Mutations in a minibinder against a Sulfuricurvum Fe-S oxidoreductase, one variant at a time

The target is an Fe-S oxidoreductase from unclassified Sulfuricurvum, possibly a single domain of it.

Target sequence: MQTVIPATATTPKITIDKSRNFFSFEGESFPEDVKAFFDPIMSPIESHLRSLNDSQVTFEFFLTYFNSASTKVFFNLFTLLEDVSEFNLINVDWKFHAEDDTAEEFGREFQEDLSNVNFNFVAI
Starting minibinder: QNIEPEEFRKLLQKMDLKDILMIKNLVKNSGLEEGYKQRLLKAAKEVIAEKIKQIKREVFGEDYQ

In silico complex, binder last:
């Protein structure tokens, strides 16, 4: 079953497809209460990922800007991806507008501490 | 009227990442003289990199470099 959380003025569009192991984050992220917004989303994703073995998982990101608290959430997510990559094939597609060098740099910073996650940069 | 790039940098350093990104976009889309605009954009880019490093230290702990 695919779950789509629609974008708002302060939160990204989030797609969760556990049956296809596909997850997507698109837009802007600066919710007033980052924990209240992200905890109900990230907790089921973590449980699902930690239950997998010998699976292929794809995360897609197309983010324009986000606050410091959301950035911490994404760093913690990437740490989880590195953890589960020991038993699974983890792909991250980092999408960014070609003229947005800051968005590309964010992707490079997220990638910097990952050794076993396949990080793909997609200029659009 | 024109803030010095170093003073601009100091203002941005006091802001959250979201506000720095919004201001950088406003400068990018502004009618400012191109040489001056590029100096402000460079300052903003450097502050963003500093904020990312600070966030990494908060997530990974004090032994992160």
């Amino acid at each position: 079953m695919q779950t789509v959380i629609p974008a708002t003025a302060t939160t990204p569009k989030i797609t969760i497809d556990k049956s296809r192991n596909f997850f997507s984050f698109e837009g802007e992220s600066f919710p007033e209460d980052v924990k209240a917004f992200f905890d109900p989303i990230m907790s089921p994703i973590e449980s699902h990922l930690r239950s997998l073995n010998d699976s292929q998982v794809t995360f897609e990101f197309f983010l324009t800007y986000f606050n410091s608290a959301s950035t911490k959430v994404f760093f913690n997510l990437f740490t989880l991806l590195e953890d589960v990559s020991e038993f699974n094939l983890i792909n991250v597609d980092w999408k960014f507008h070609a003229e947005d060098d800051t968005a590309e740099e964010f992707g490079r910073e997220f990638q910097e501490d990952l050794s076993n996650v396949n990080f793909n940069f997609v200029a659009i | 009227q024109n803030i010095e790039p170093e003073e601009f940098r100091k203002l941005l350093q006091k802001m959250d990442l979201k506000d720095i990104l919004m201001i950088k976009n406003l400068v990018k889309n502004s009618g400012l003289e191109e040489g001056y605009k590029q100096r402000l954009l460079k300052a903003a880019k450097e502050v963003i990199a500093e904020k990312i490093k600070q966030i990494k230290r908060e997530v990974f702990g004090e032994d992160y470099q």

Structures and outcomes alike are computed, not measured: they are what a structure prediction model expects, and real binding may differ.

The first variant carries Lys18 to Tyr. Lys18 sits on the binder's second helix, packed on the target's Phe30 and Asn67. The mutation is favored by the calculation and becomes the current lead. The pose shifts, and Tyr18 now hydrogen-bonds to the backbone of the target's Thr64 while packing on its Tyr65, Phe66, Thr102 and Phe106. Binder Lys24 loses its salt bridge to the target's Asp101 along the way. An aromatic ring probably suits this largely aromatic patch better than a charged chain does.

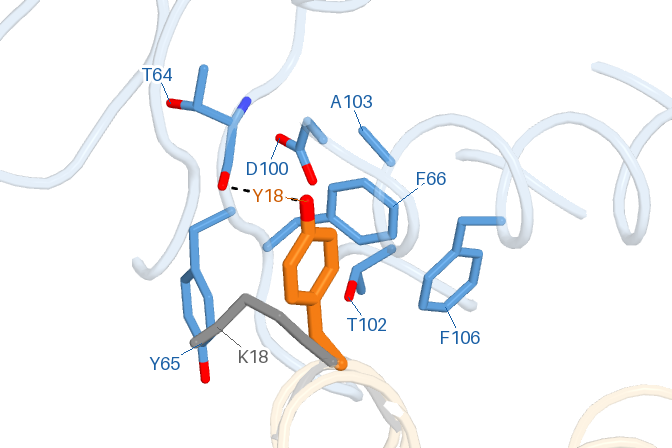
Lys18 (gray) to Tyr (orange), with the old binder laid onto the new pose and the target's residues, including Tyr65, Phe66, Thr102 and Phe106, in blue. Throughout, dashed lines are the polar contacts of just the one model drawn; some don't hold up in repeat predictions, and the text doesn't count them.

Next is Ile20 to Pro, also on the second helix, at a position with no steady contact to the target. The calculation disfavors it, and the lead stays as it was. Pro20 touches nothing on the target either, but nearby Met22 of the binder loses its packing on the target's Tyr65 and Thr102. Proline fits poorly into most helices, so the harm may come through the binder's own shape.

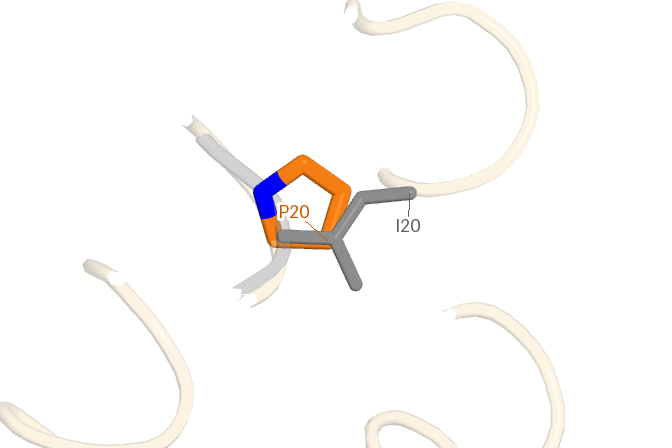
Ile20 to Pro, with no target residue close enough to be drawn.

Lys24 to Ser comes next. In the shifted pose, Lys24 of the binder forms a salt bridge with the target's Glu105. This variant is disfavored by the calculation, so Lys24 is kept. Ser24 has no steady contact with the target: it is short and uncharged, and so probably cannot replace the lysine's pairing with an acid.

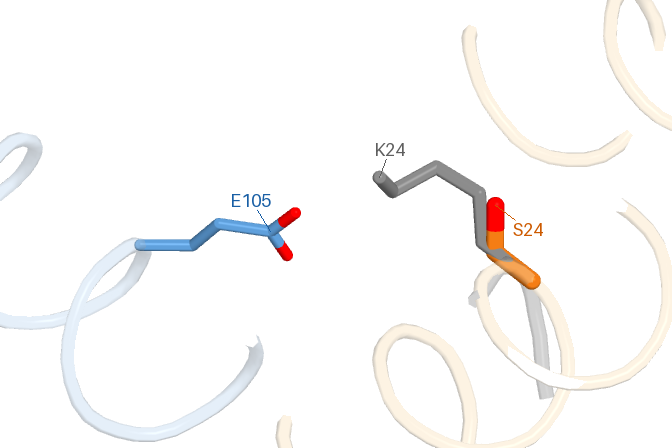
Lys24 to Ser, beside the target's Glu105.

The following variant trims Leu21 to Val. Leu21 is on the second helix and packs on the target's Phe106. Here the calculation favors the mutation, and Val21 joins Tyr18 in the current lead. Val21 packs on the target's Thr102 and Glu105 as well as Phe106, and binder Glu58 gains packing on the target's Lys72. A few contacts made by binder Tyr18 and Met22 drop out. The smaller side chain may simply fit better here.

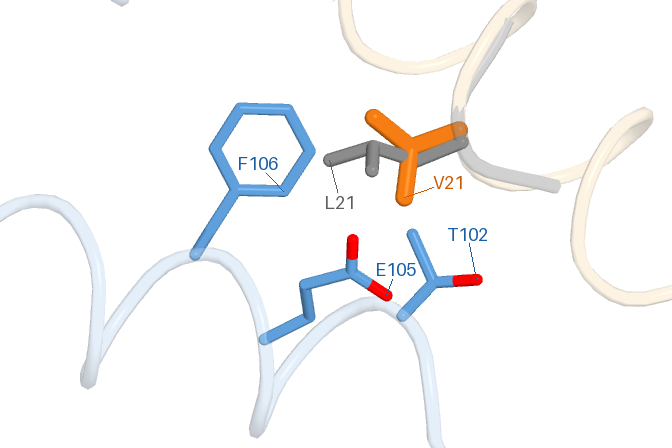
Leu21 to Val, with the target's Thr102, Glu105 and Phe106.

The same position is then changed from Val21 to His, putting a polar ring where valine packs on the target's Thr102, Glu105 and Phe106. The result is disfavored by the calculation, and Val21 stays. His21 does gain a hydrogen bond to the target's Glu109 and still packs on Thr102 and Phe106, but binder Lys56 loses its salt bridge with that same Glu109. The new polar contact apparently doesn't make up for a less greasy side chain.

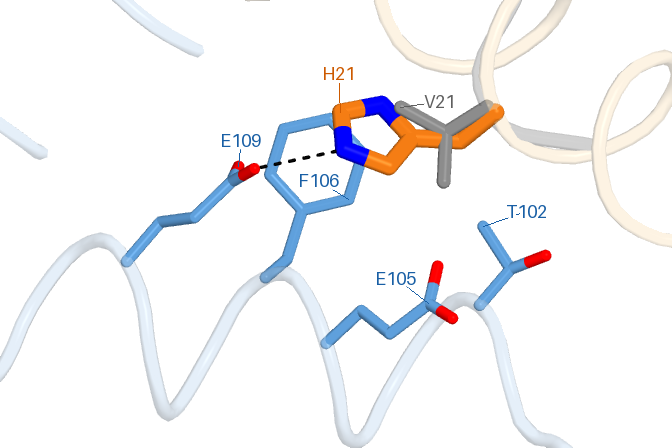
Val21 to His, with the target's Thr102, Glu105, Phe106 and Glu109.

Tyr18 to Glu revisits the first position, where Tyr18 bonds to the backbone of the target's Thr64 and packs on its Tyr65, Phe66, Thr102 and Phe106. The calculation strongly disfavors this one, and Tyr18 is retained. The pose shifts; Glu18 packs on the target's Tyr65 and Asn67 and bonds to the backbone of Ser68, while binder Asp16 loses its own contacts with Asn67 and Ser68. A charged side chain is likely a poor stand-in for an aromatic one here.

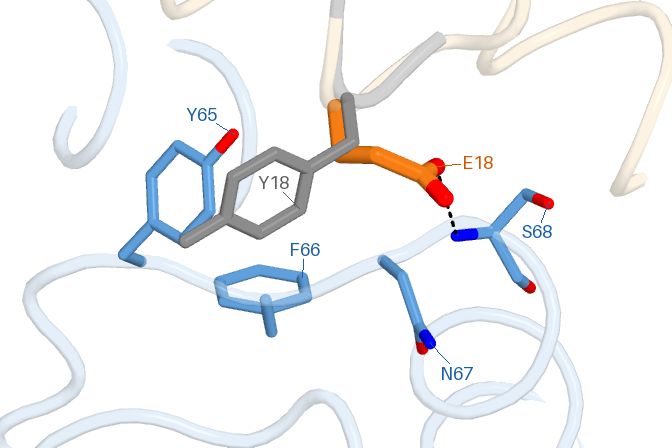
Tyr18 to Glu, with the old binder laid onto the new pose and the target's Tyr65, Phe66, Asn67 and Ser68.

Lys24 to Tyr offers a large aromatic in place of the lysine that pairs with the target's Glu105. It too is disfavored by the calculation, leaving the lead unchanged. Tyr24 reaches the target's Asp101 with a hydrogen bond and packs on Asp101 and Thr102. But the pose shifts, and binder Tyr18 loses its bond to the Thr64 backbone and its packing on the target's Phe66 and Thr102. A likely reason is that tyrosine brings size but not the positive charge.

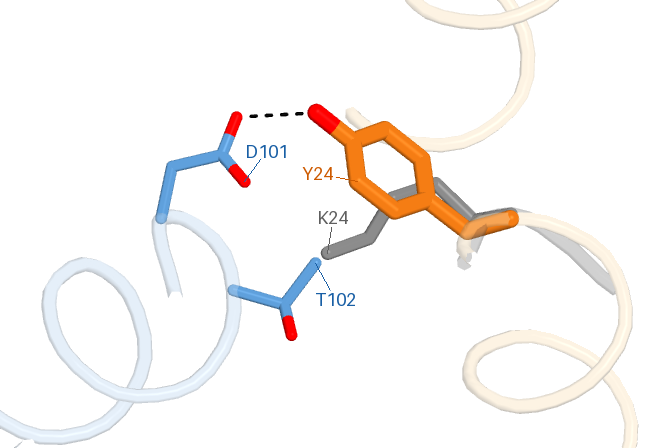
Lys24 to Tyr, with the old binder laid onto the new pose and the target's Asp101 and Thr102.

On the binder's third helix, Ile52 to Val removes one carbon from a side chain that packs on the target's Glu109. The calculation is neutral: the variant comes out about level with the current lead, and Ile52 stays. Val52 packs on Glu109 just as before, as might be expected from two such similar side chains.

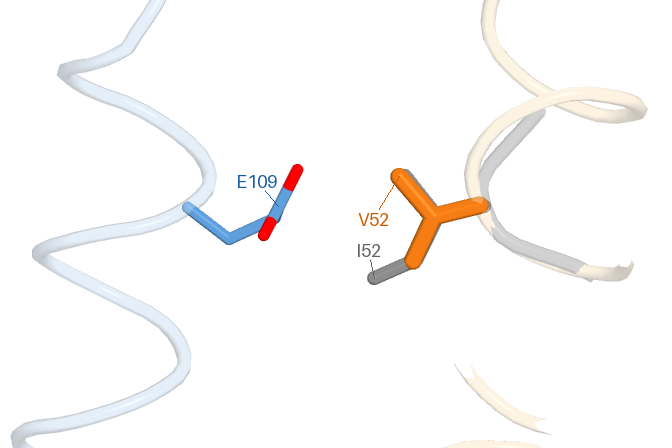
Ile52 to Val, with the target's Glu109.

Lys24 to Thr tests a small polar residue against the salt bridge with the target's Glu105. This variant is strongly disfavored by the calculation, and the lysine remains. Thr24 has only a marginal contact with the target's Thr102. The pose shifts again, and binder Tyr18 gives up its Thr64 bond and its packing on Phe66 and Thr102 for contacts with the target's Phe30 and Asn67. The missing positive charge is the plainest explanation.

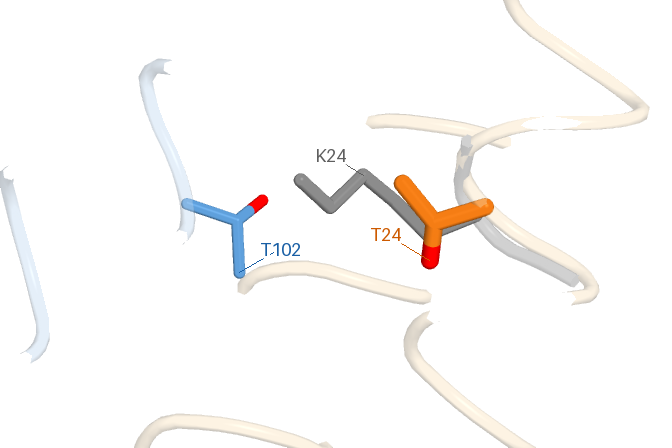
Lys24 to Thr, with the old binder laid onto the new pose and the target's Thr102.

Two mutations on the third helix come together next: Ile52 to Arg and Ile55 to Tyr. Ile52 packs on the target's Glu109, Ile55 on its Lys72 and Phe75. The pair is strongly disfavored by the calculation, and neither is carried forward. That is surprising from the contacts alone: Arg52 gains a salt bridge with Glu109, and Tyr55 bonds to the target's Ser68 and packs on Ser68, Thr71, Lys72 and Phe75. Binder Lys56 does lose its salt bridge to Glu112, and Phe60 its packing on Asp113, but these small losses don't clearly explain the result, nor which mutation is to blame.

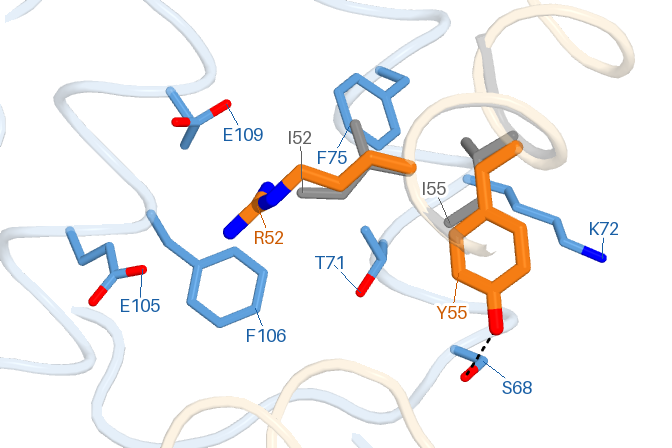
Ile52 to Arg and Ile55 to Tyr, with target residues including Ser68, Lys72, Phe75 and Glu109.

Val21 to Ile adds a single carbon where valine packs on the target's Thr102, Glu105 and Phe106. The calculation disfavors it, and Val21 holds its place. Ile21 packs on the same three residues, but binder Met22 loses its contact with Thr102 and Lys56 its salt bridge with Glu112. The extra bulk may be slightly too much for this spot.

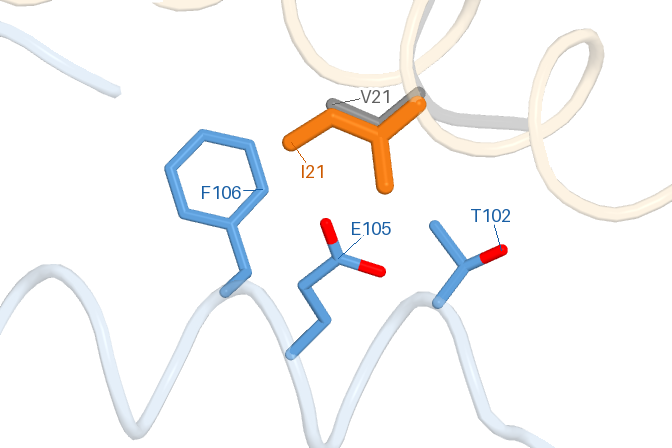
Val21 to Ile, with the target's Thr102, Glu105 and Phe106.

Ile55 to Val is the matching trim further along the third helix, where Ile55 packs on the target's Lys72 and Phe75. Little changes: the calculation neither favors nor disfavors it, and Ile55 is kept. Val55 packs on the same two residues, so either greasy side chain seems to serve.

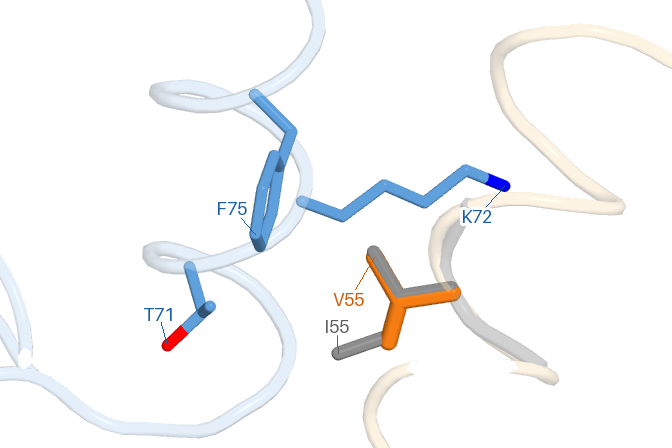
Ile55 to Val, with the target's Thr71, Lys72 and Phe75.

Another pair follows: Ile52 to Lys and Lys56 to Arg. Ile52 packs on the target's Glu109; Lys56 packs on Phe75 and Asp113 and forms salt bridges with Glu109, Glu112 and Asp113. Together they are strongly disfavored by the calculation, and the lead stands. Lys52 takes over the salt bridges with all three acids, while Arg56 is left without a steady contact. Two positive side chains may be competing for one acidic cluster, though the separate effects can't be told apart.

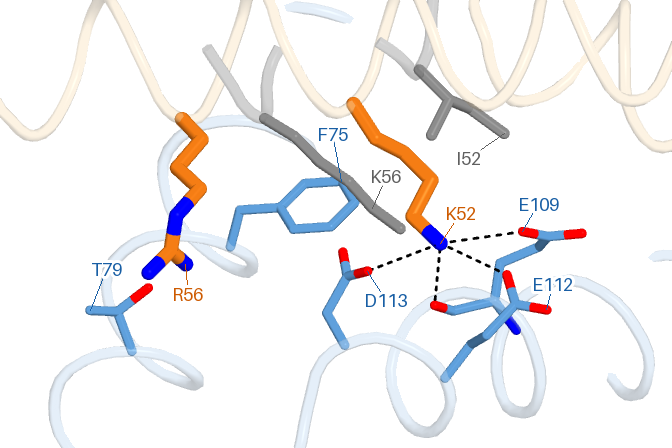
Ile52 to Lys and Lys56 to Arg, with the target's Phe75, Thr79, Glu109, Glu112 and Asp113.

The next variant joins Met15 to Phe, in a loop with no steady target contact, to Lys56 to Tyr, at the position that pairs with the target's three acids. Once more the calculation strongly disfavors the pair, and both original residues stay. Phe15 still touches nothing on the target. Tyr56 keeps the packing on Phe75 and Asp113 and bonds to Asp113, but the salt bridges are gone. Losing that positive charge is a plausible cause, although Met15 to Phe could contribute.

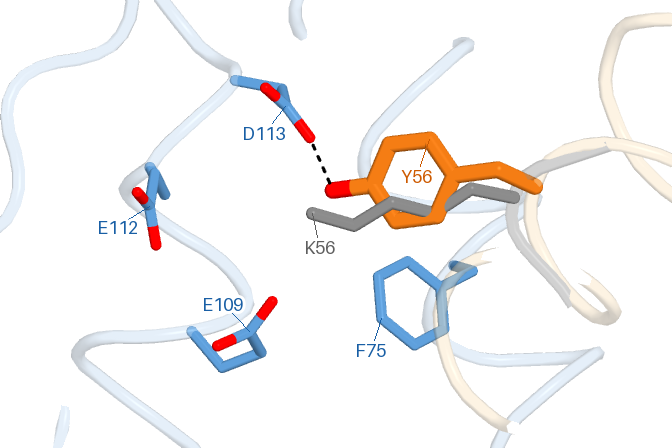
Lys56 to Tyr, with the target's Phe75, Glu109, Glu112 and Asp113.

Asn25 to His and Ile52 to Phe are then made together. Asn25, on the second helix, hydrogen-bonds to the target's Thr102 and Glu105; Ile52 packs on Glu109. This variant is favored by the calculation, and both mutations enter the current lead. His25 keeps a bond to Glu105 and packs on the target's Asp101 and Thr102, while Phe52 reaches Phe75 and Phe106 as well as Glu109. The larger aromatic surface probably helps, but the gain can't be assigned to one mutation.

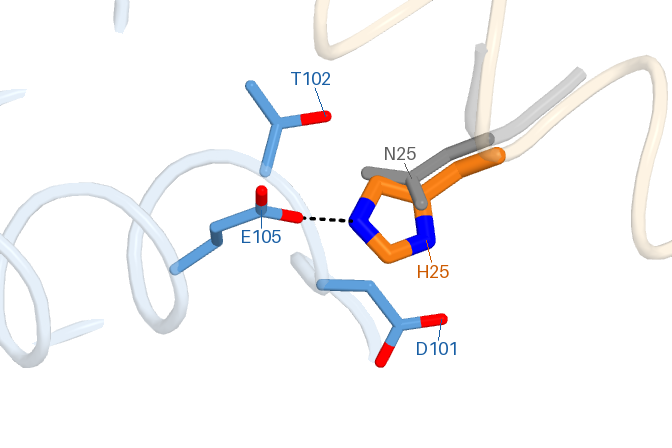
Asn25 to His, with the target's Asp101, Thr102 and Glu105.

Leu17 to Asn and Asp19 to Tyr change two neighbors at the start of the second helix. Leu17 packs on the target's Phe106, and its backbone bonds to Ser68; Asp19 bonds to and packs on the target's Tyr65. The calculation strongly disfavors the pair, and the lead is unchanged. The model no longer places the binder with any confidence, so new contacts can't be read. Swapping a greasy residue for a polar one, and dropping an acid, may both matter.

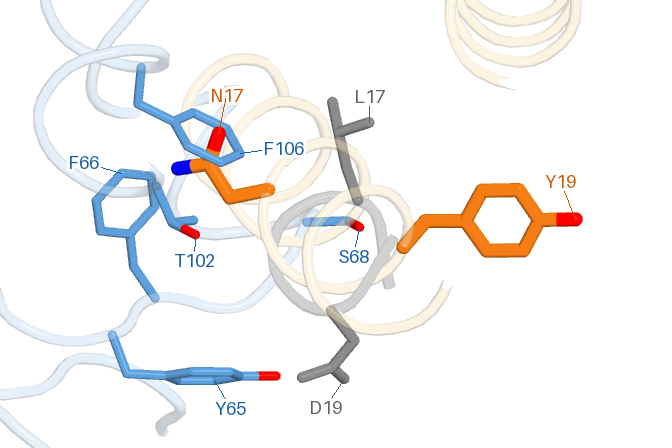
Leu17 to Asn and Asp19 to Tyr, with the variant laid onto the earlier design's pose and target residues including Tyr65, Ser68 and Phe106.

The best design overall is therefore the start plus Lys18 to Tyr, Leu21 to Val, Asn25 to His and Ile52 to Phe, and the calculation strongly favors it over the starting minibinder.

Final design: QNIEPEEFRKLLQKMDLYDIVMIKHLVKNSGLEEGYKQRLLKAAKEVIAEKFKQIKREVFGEDYQ

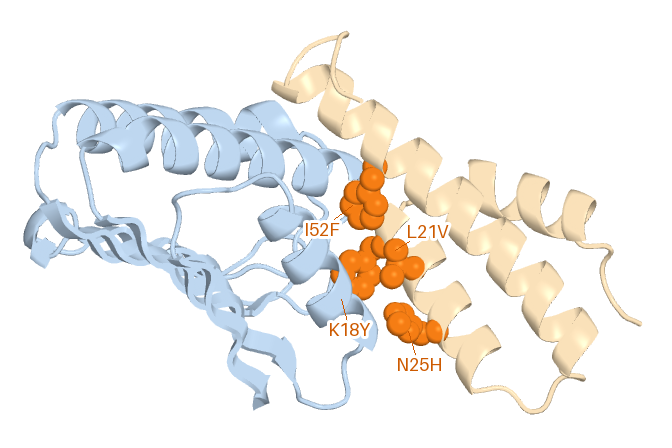
The whole final complex, with the target in pale blue, the binder in pale orange and the side chains that differ from the start as orange spheres.

What does this target want from a binder? On the second helix, the predictions favor an aromatic at 18, against the target's Tyr65, Phe66 and Phe106; lysine and glutamate both fare worse. Position 21 wants a compact greasy residue: valine does better than leucine, isoleucine or histidine. Position 24 wants lysine, facing the target's Glu105, since serine, threonine and tyrosine all lose ground. On the third helix, 55 accepts isoleucine or valine, and 52 tolerates either of those too. Phenylalanine at 52 and histidine at 25 are favored only as a pair. Lysine at 56 faces the acids Glu109, Glu112 and Asp113 and looks worth keeping, though its replacements were only tried alongside other mutations. The same doubt covers Leu17 and Asp19, which are safest left alone. As for what to avoid, the predictions speak against proline at 20, against removing the positive charge at 24, and, more tentatively, against adding a positive charge at 52. They also show that an extra hydrogen bond or salt bridge doesn't guarantee a better design if it disturbs the contacts around it.